Q: The target is a bacterial 2Fe-2S ferredoxin-type domain-containing protein: MPAVTYILPDGSRCSLDLSDGVSLMQGAIENAVPGVLGDCGGACVCATCHLYVDETRLGELDAPSELEDELLNGVAAPRRHNSRLGCQVRMTKLLDGLVVVVPERQR

The starting nanobody, numbered sequentially along its chain, is: QVQLVESGGGLVQAGGSLRLSCAASGYTDSLYLMGWFRQAPGKEREGVAAMKISDDKPLYADSVKGRFTISRDKGKNTVYLQMDSLKPEDTATYYCAAMLREEGGGFFHHWGQGTQVTVSS

Predicted structure:
């Protein structure tokens, strides 16, 4: 199974094996990763699943949709060029070893 | 407080069309986004389309862009979702949602009850 590593605000790491098609938000919530809230109950497009994706792998992801792009303007931590909403990034075998950084806050 | 009421769901054959509407009432002065989300059984709820209220800018998920059109009635807080070229995978409960500018964290805090759309093959 492809693996993703979440780097938490305190610098610690949480590595999960996620099945193909599982979103980064869903994986984090199901495994109790701190700092990924999903306050909309998994509604998939809310700003509480903000993650910074490893810059060297951004080209492997589809660009954010227009809707995701607008929601990213509302995230609580600063938006960067590598910001994504975790509900919009789904694991595949090609993304094995992906590293994401959990922002210091989601609110 | 804001109340949202959806209508327009139903059963339609693949390739067909439906139009959903959502009326917002109550304290609407700070509406930032109004839009549509959907959830199929066993799947996560996902955003479909939204409208930025300040300039009527439509925003689409990639899966519906070109097939769905969001619009707003001028001078009213009613948004519409015209769904054309419907596919069986569009089957879901469709929810209207609204985001206010002063609510922190960029959340859709206001939701309708949902309306069912079923696309038969």
């Amino acid at each position: 199974m492809p693996a993703v590593t979440y780097i938490l605000p305190d610098g610690s790491r949480c590595s999960l094996d996620l099945s193909d098609g599982v979103s980064l938000m869903q994986g984090a919530i199901e495994n109790a990763v701190p700092g990924v809230l999903g306050d909309c109950g998994g509604a998939c497009v809310c700003a509480t699943c903000h993650l910074y994706v490893d810059e060297t792998r951004l080209g492997e992801l589809d660009a954010p949709s227009e809707l995701e792009d607008e929601l990213l303007n509302g995230v609580a931590a600063p938006r960067r060029h590598n910001s994504r909403l975790g509900c919009q990034v789904r694991m595949t075998k090609l993304l094995d070893g992906l590293v994401v950084v959990v922002p210091e806050r989601q609110r | 407080q804001v109340q949202l009421v959806e209508s327009g769901g139903g059963l339609v054959q693949a390739g067909g069309s439906l139009r959903l509407s959502c009326a917002a009432s109550g304290y609407t002065d700070s509406l930032y986004l109004m839009g549509w989300f959907r959830q199929a059984p066993g799947k996560e709820r996902e955003g479909v389309a939204a409208m930025k209220i300040s300039d009527d800018k439509p925003l689409y998920a990639d899966s519906v862009k070109g097939r769905f059109t969001i619009s707003r009635d001028k001078g009213k807080n009613t948004v519409y979702l015209q769904m054309d070229s419907l596919k069986p995978e569009d089957t879901a409960t469709y929810y209207c949602a609204a985001m206010l500018r002063e609510e922190g964290g960029g959340f859709f805090h206001h939701w309708g009850q949902g309306t069912q759309v079923t696309v038969s093959s």

A: All structures and binding changes here are computed rather than measured.

Q: Are K52R in CDR2 and H109F in CDR3 tolerated together without loss of affinity?

A: Yes, and predicted affinity even improves. R52 keeps the lysine's salt bridge to target E70, while F109 packs against target C40 and A47, where histidine made no stable contact. The pose also shifts, so neither swap can take sole credit. This variant becomes the template.

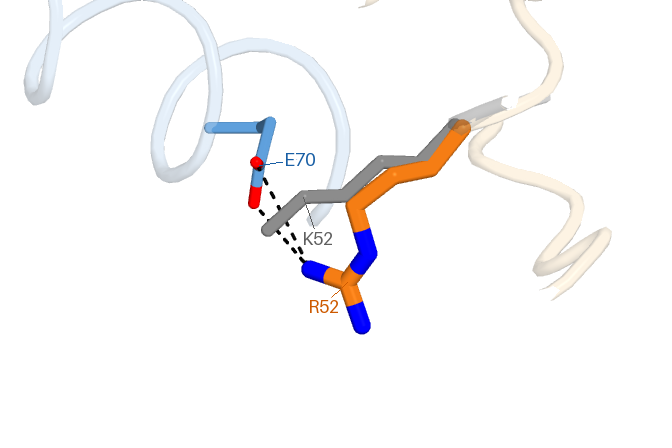
K52R beside target E70, with the old side chain gray, the new one orange and target residues blue. Only one of the repeated predictions is pictured each time, with dashes for its possible hydrogen bonds; the text counts only contacts that most of the models share.

Q: How would Y32W in CDR1 change engagement with the target?

A: It strengthens predicted engagement. Tryptophan keeps tyrosine's hydrogen bond and packing with target E70 and also reaches L71 and G74. The larger ring probably helps by covering more nonpolar surface while still donating a hydrogen bond. W32 joins the template.

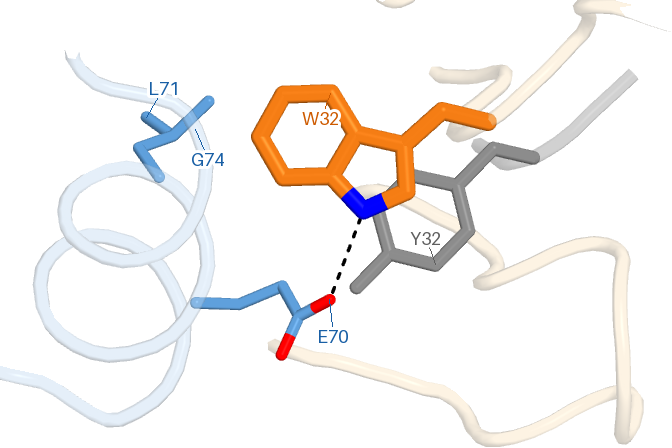
Y32W with target E70, L71 and G74.

Q: How does a variant with M34L in CDR1, plus R101K and F107I in CDR3, compare with the template?

A: It is predicted to bind more tightly. Neither residue at 34 holds a target contact. K101 rests against target N73, whose backbone the arginine hydrogen-bonded, and I107 keeps only G74 of phenylalanine's target partners A47, L71 and G74. These contacts do not explain the gain, but all three swaps carry forward.

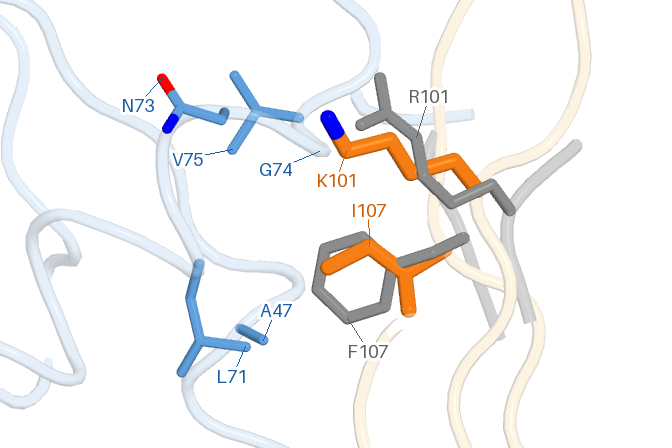
F107I and R101K with target A47, L71, N73, G74 and V75.

Q: How does L59Y in CDR2 change binding?

A: It sharply erodes predicted binding. Like leucine, tyrosine lies against target E66, L67 and E70, and it adds a hydrogen bond to E70. However, the binder's framework loses contact with target M25, C44 and V45, suggesting that the bulkier ring disturbs the fit elsewhere. L59 stays.

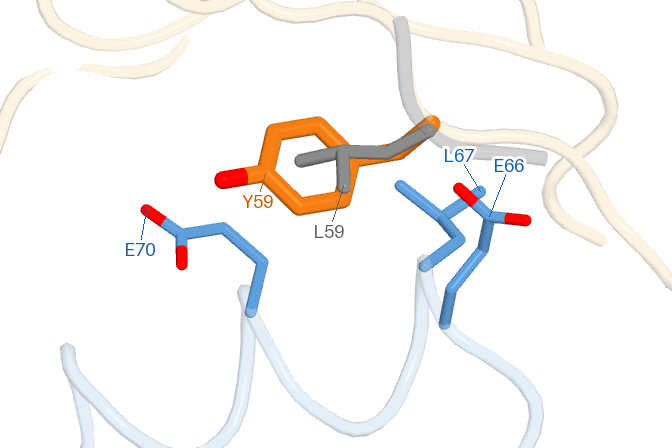
L59Y with target E66, L67 and E70.

Q: Is binding diminished in the CDR1 variant W32M?

A: Yes, greatly, in the prediction. Methionine retains neither the hydrogen bond to target E70 nor the packing on E70, L71 and G74. The pose moves, and framework contacts with target C44 and V45 disappear. A flexible chain seems a poor substitute for a ring that donates a hydrogen bond, and W32 remains.

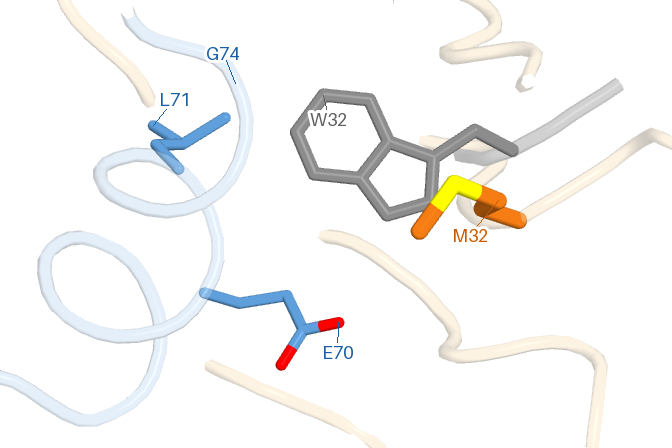
W32M with target E70, L71 and G74.

Q: Does L33F in CDR1, with G104L and F109M in CDR3, favour binding or disfavour it?

A: The prediction strongly disfavours it. In the template, L33 touches target E70, the G104 backbone hydrogen-bonds to target R105, and F109 covers target V45 and A47. The variant cannot be placed reliably, so its contacts and the swap responsible are unknown. None is kept.

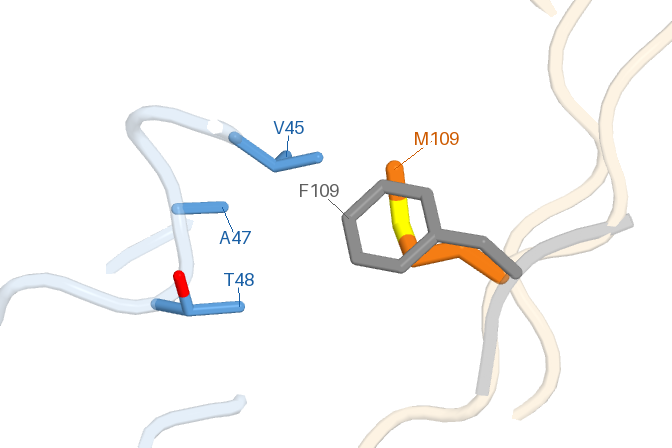
F109M, laid onto the template's pose, with target V45, A47 and T48.

Q: Is affinity preserved with L59F in CDR2 plus G106Y and I107Q in CDR3?

A: No, predicted affinity falls. F59 keeps leucine's partners. Y106 trades glycine's backbone hydrogen bond with target G74 for a bond to target R107, and Q107 adds one to the backbone of target A47. Meanwhile, framework R45 loses its backbone pairing with target C44 and C46, which may outweigh the new bonds. The template stands.

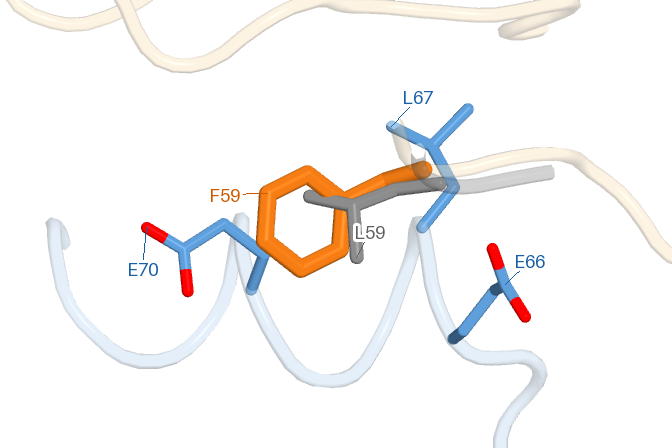
L59F with target E66, L67 and E70.

Q: What would G104A in CDR3 do to engagement?

A: It leaves predicted engagement about the same. The hydrogen bond to target R105 comes from the binder's backbone, which alanine supplies just as glycine does. The template keeps G104.

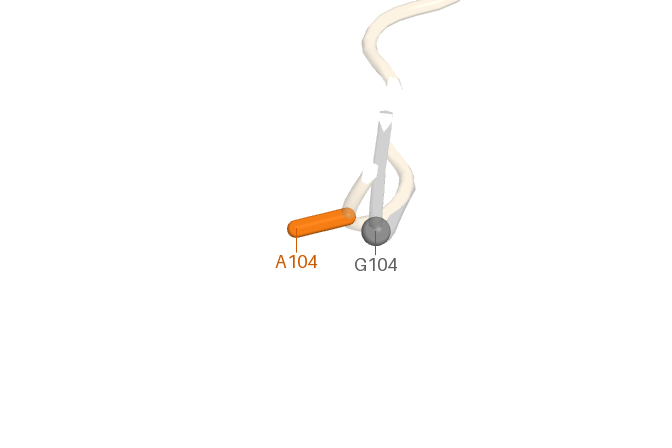
G104A, with no target residue close enough to draw.

Q: How does the CDR3 variant I107R bind compared with the template?

A: It is expected to bind more weakly. Arginine still touches target G74 and adds a hydrogen bond to its backbone, but binder R45 loses its pairing with target C44 and C46, and binder K101 leaves target N73. A long, charged chain may suit this largely nonpolar spot poorly. I107 stays.

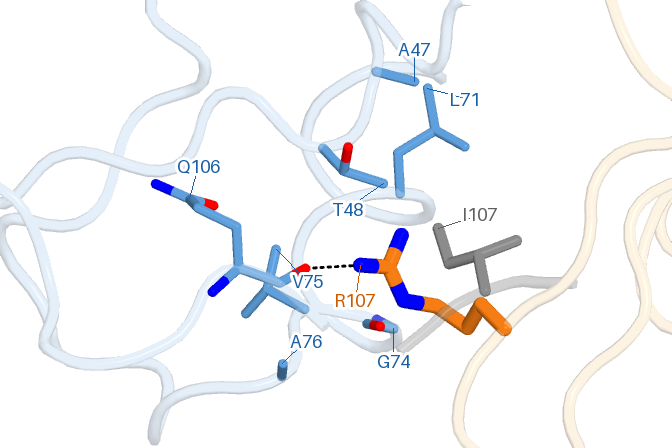
I107R with nearby target residues, including L71, G74 and V75.

Q: What do W32Y in CDR1 and P58L and L59N in CDR2 do to binding?

A: Together they erode predicted binding severely. Y32 hydrogen-bonds to target E70 but gives up L71 and G74. Position 58 only grazes target E66 either way, and N59 keeps E66 while losing L67 and E70. Thinner packing along this target helix is a plausible cause, though no swap is isolated. All are dropped.

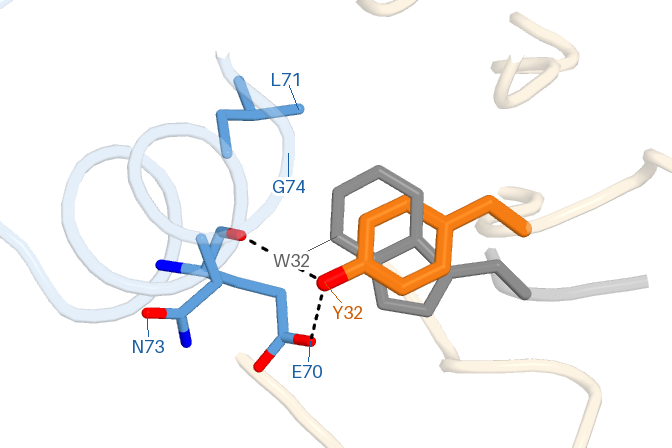
W32Y with target E70, L71, N73 and G74.

Q: Is binding diminished by G104E in CDR3?

A: No, predicted binding is essentially undiminished. The backbone hydrogen bond to target R105 persists, and glutamate forms no salt bridge with that arginine despite their opposite charges. The template is unchanged.

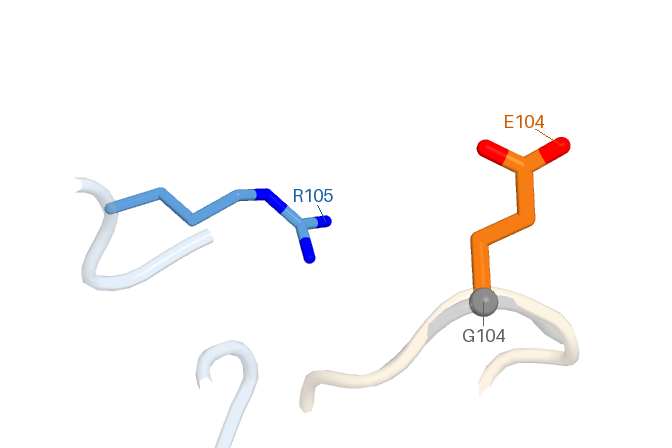
G104E with target R105.

Q: Does pairing A50M in CDR2 with G104I in CDR3 favour binding?

A: It heavily disfavours predicted binding. M50 packs against target L67, which alanine only brushed, but I104 loses the backbone bond to target R105, and binder K101 slips off target N73. Either crowding at 50 or a branched residue in the loop could be responsible. Neither swap is kept.

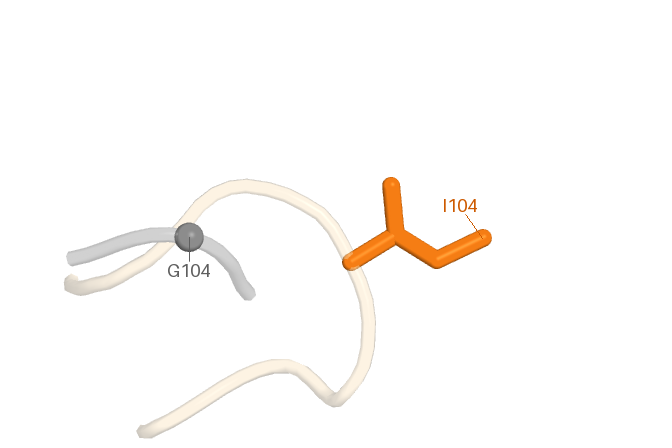
G104I, with the old binder laid onto the new pose and no target residue close enough to draw.

Q: Are L33F in CDR1 and G104S in CDR3 tolerated together?

A: No, much predicted affinity is lost. F33 touches target E70 as leucine did, while S104 scarcely reaches target R105. The pose shifts, costing binder W32 its hydrogen bond to E70 and framework E44 its packing on target M25 and C44. Since alanine and glutamate are tolerated at 104, the bulkier F33 is the likelier cause, though it is not tested alone. The template stands.

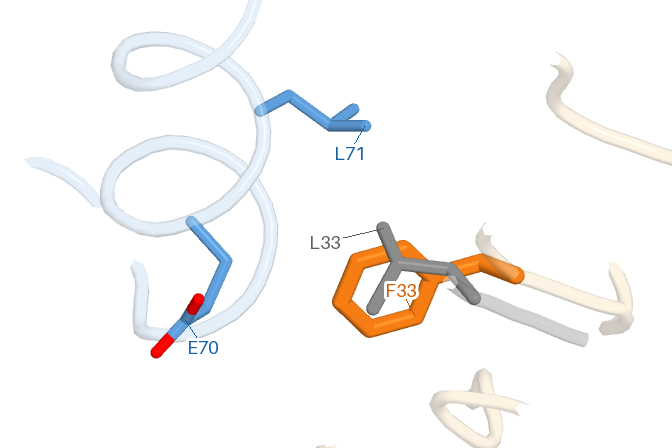
L33F with target E70 and L71.

Q: How would L59W in CDR2, with K101S and G105F in CDR3, change engagement?

A: It greatly weakens predicted engagement. The swaps replace the leucine on the target's E66 to E70 stretch, the lysine against target N73, and a glycine skimming target G74 to A76 and R105. The large rings may not fit, but no trustworthy pose emerges to show this. None carries forward.

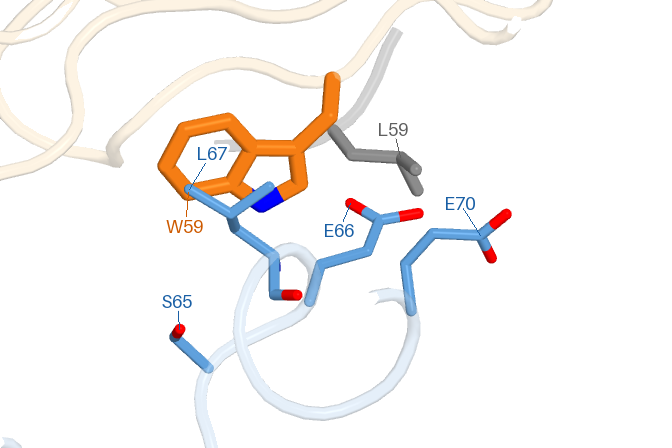
L59W with target S65, E66, L67 and E70.

Q: How does the CDR3 variant G104Q compare with the template?

A: It is predicted to bind about as well. Glutamine loses the backbone hydrogen bond to target R105 and only brushes A76 and R105, so that bond appears dispensable. G104 stays.

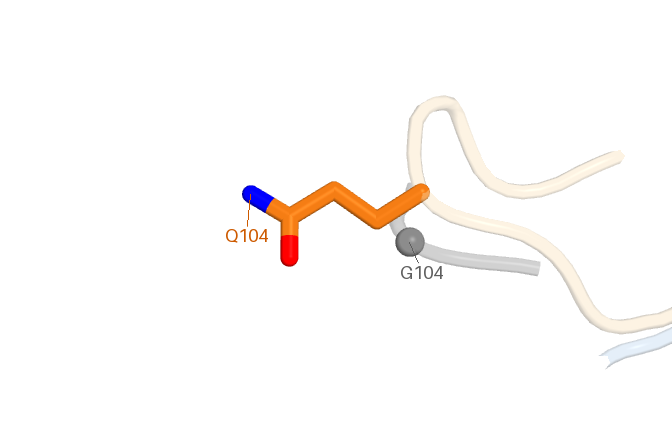
G104Q, with no target residue near enough to show.

Q: How do W32Y in CDR1 and I107F in CDR3 change binding?

A: They erode predicted binding. Both restore starting residues. Y32 keeps target E70 but loses L71 and G74, F107 adds target L71 to its G74 contact, and binder K101 leaves target N73. The decline fits the earlier gain from Y32W alone, although F107 may contribute. The template keeps W32 and I107.

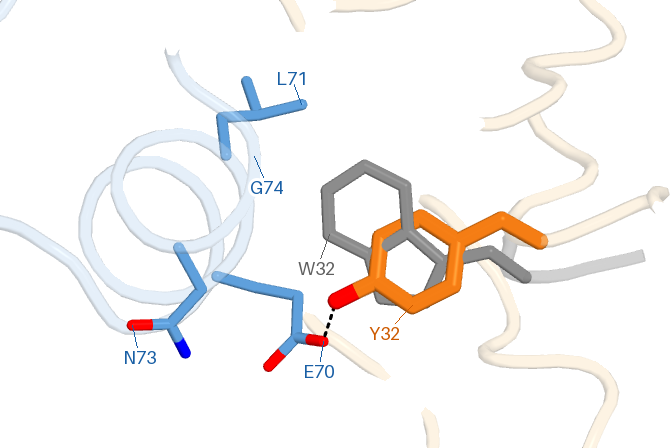
W32Y with target E70, L71, N73 and G74.

Q: Is binding diminished with L59T in CDR2 and G106E in CDR3?

A: Yes, predicted binding is greatly diminished. The shorter T59 keeps target E66 and L67 but misses E70. E106 gives up glycine's backbone bond with target G74 and hardly reaches target R107. Framework contacts with target M25, C46 and C87 also go. Either swap could be responsible, and both are dropped.

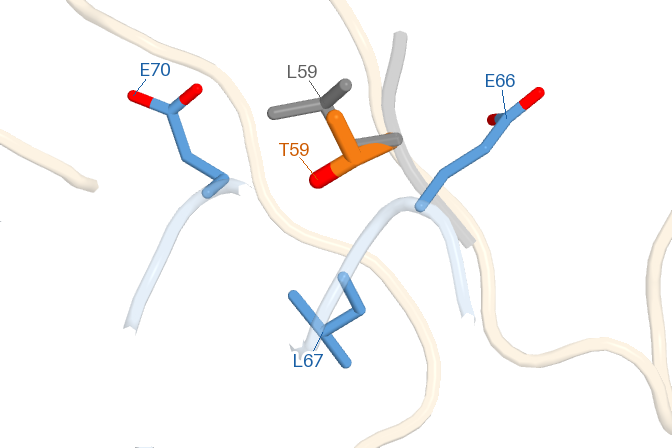
L59T with target E66, L67 and E70.

Q: Which design is best overall?

A: The template carrying Y32W, M34L, K52R, R101K, F107I and H109F, which has a confidently modelled interface and is predicted to bind far better than the start: QVQLVESGGGLVQAGGSLRLSCAASGYTDSLWLLGWFRQAPGKEREGVAAMRISDDKPLYADSVKGRFTISRDKGKNTVYLQMDSLKPEDTATYYCAAMLKEEGGGIFFHWGQGTQVTVSS

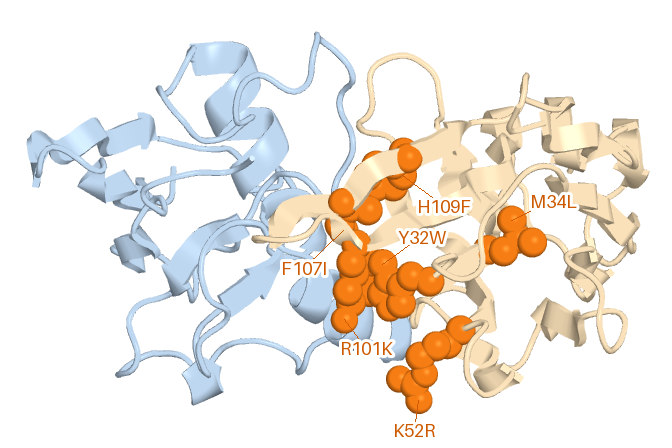
The final complex, with the target pale blue, the binder pale orange and side chains that differ from the start as orange spheres.

Q: What does this target want from a binder?

A: The predictions favour a close fit along the target's E66 to G74 helix. That means tryptophan at binder position 32 to hydrogen-bond E70 and cover L71 and G74, a positive residue at 52 to pair with E70, and leucines at 33 and 59. Binder Y60 and K65 also hold target E66.

They also favour keeping the contacts around the target's C44 to A47 loop. Binder F37, F109 and W111 cover V45, the R45 backbone pairs with C44 and C46, and nearby binder E44 and E46 form salt bridges with target R90. In CDR3, glycine at 106 and isoleucine at 107 suit target G74, while 104 accepts alanine, glutamate or glutamine without gain.

The clearest swaps to avoid are methionine at 32, tyrosine at 59 and arginine at 107. Every other replacement at 33, 59 or 106 also fares worse, though only in combinations. An added hydrogen bond brings no predicted benefit here when the framework loses its hold on the target's cysteine-rich loop.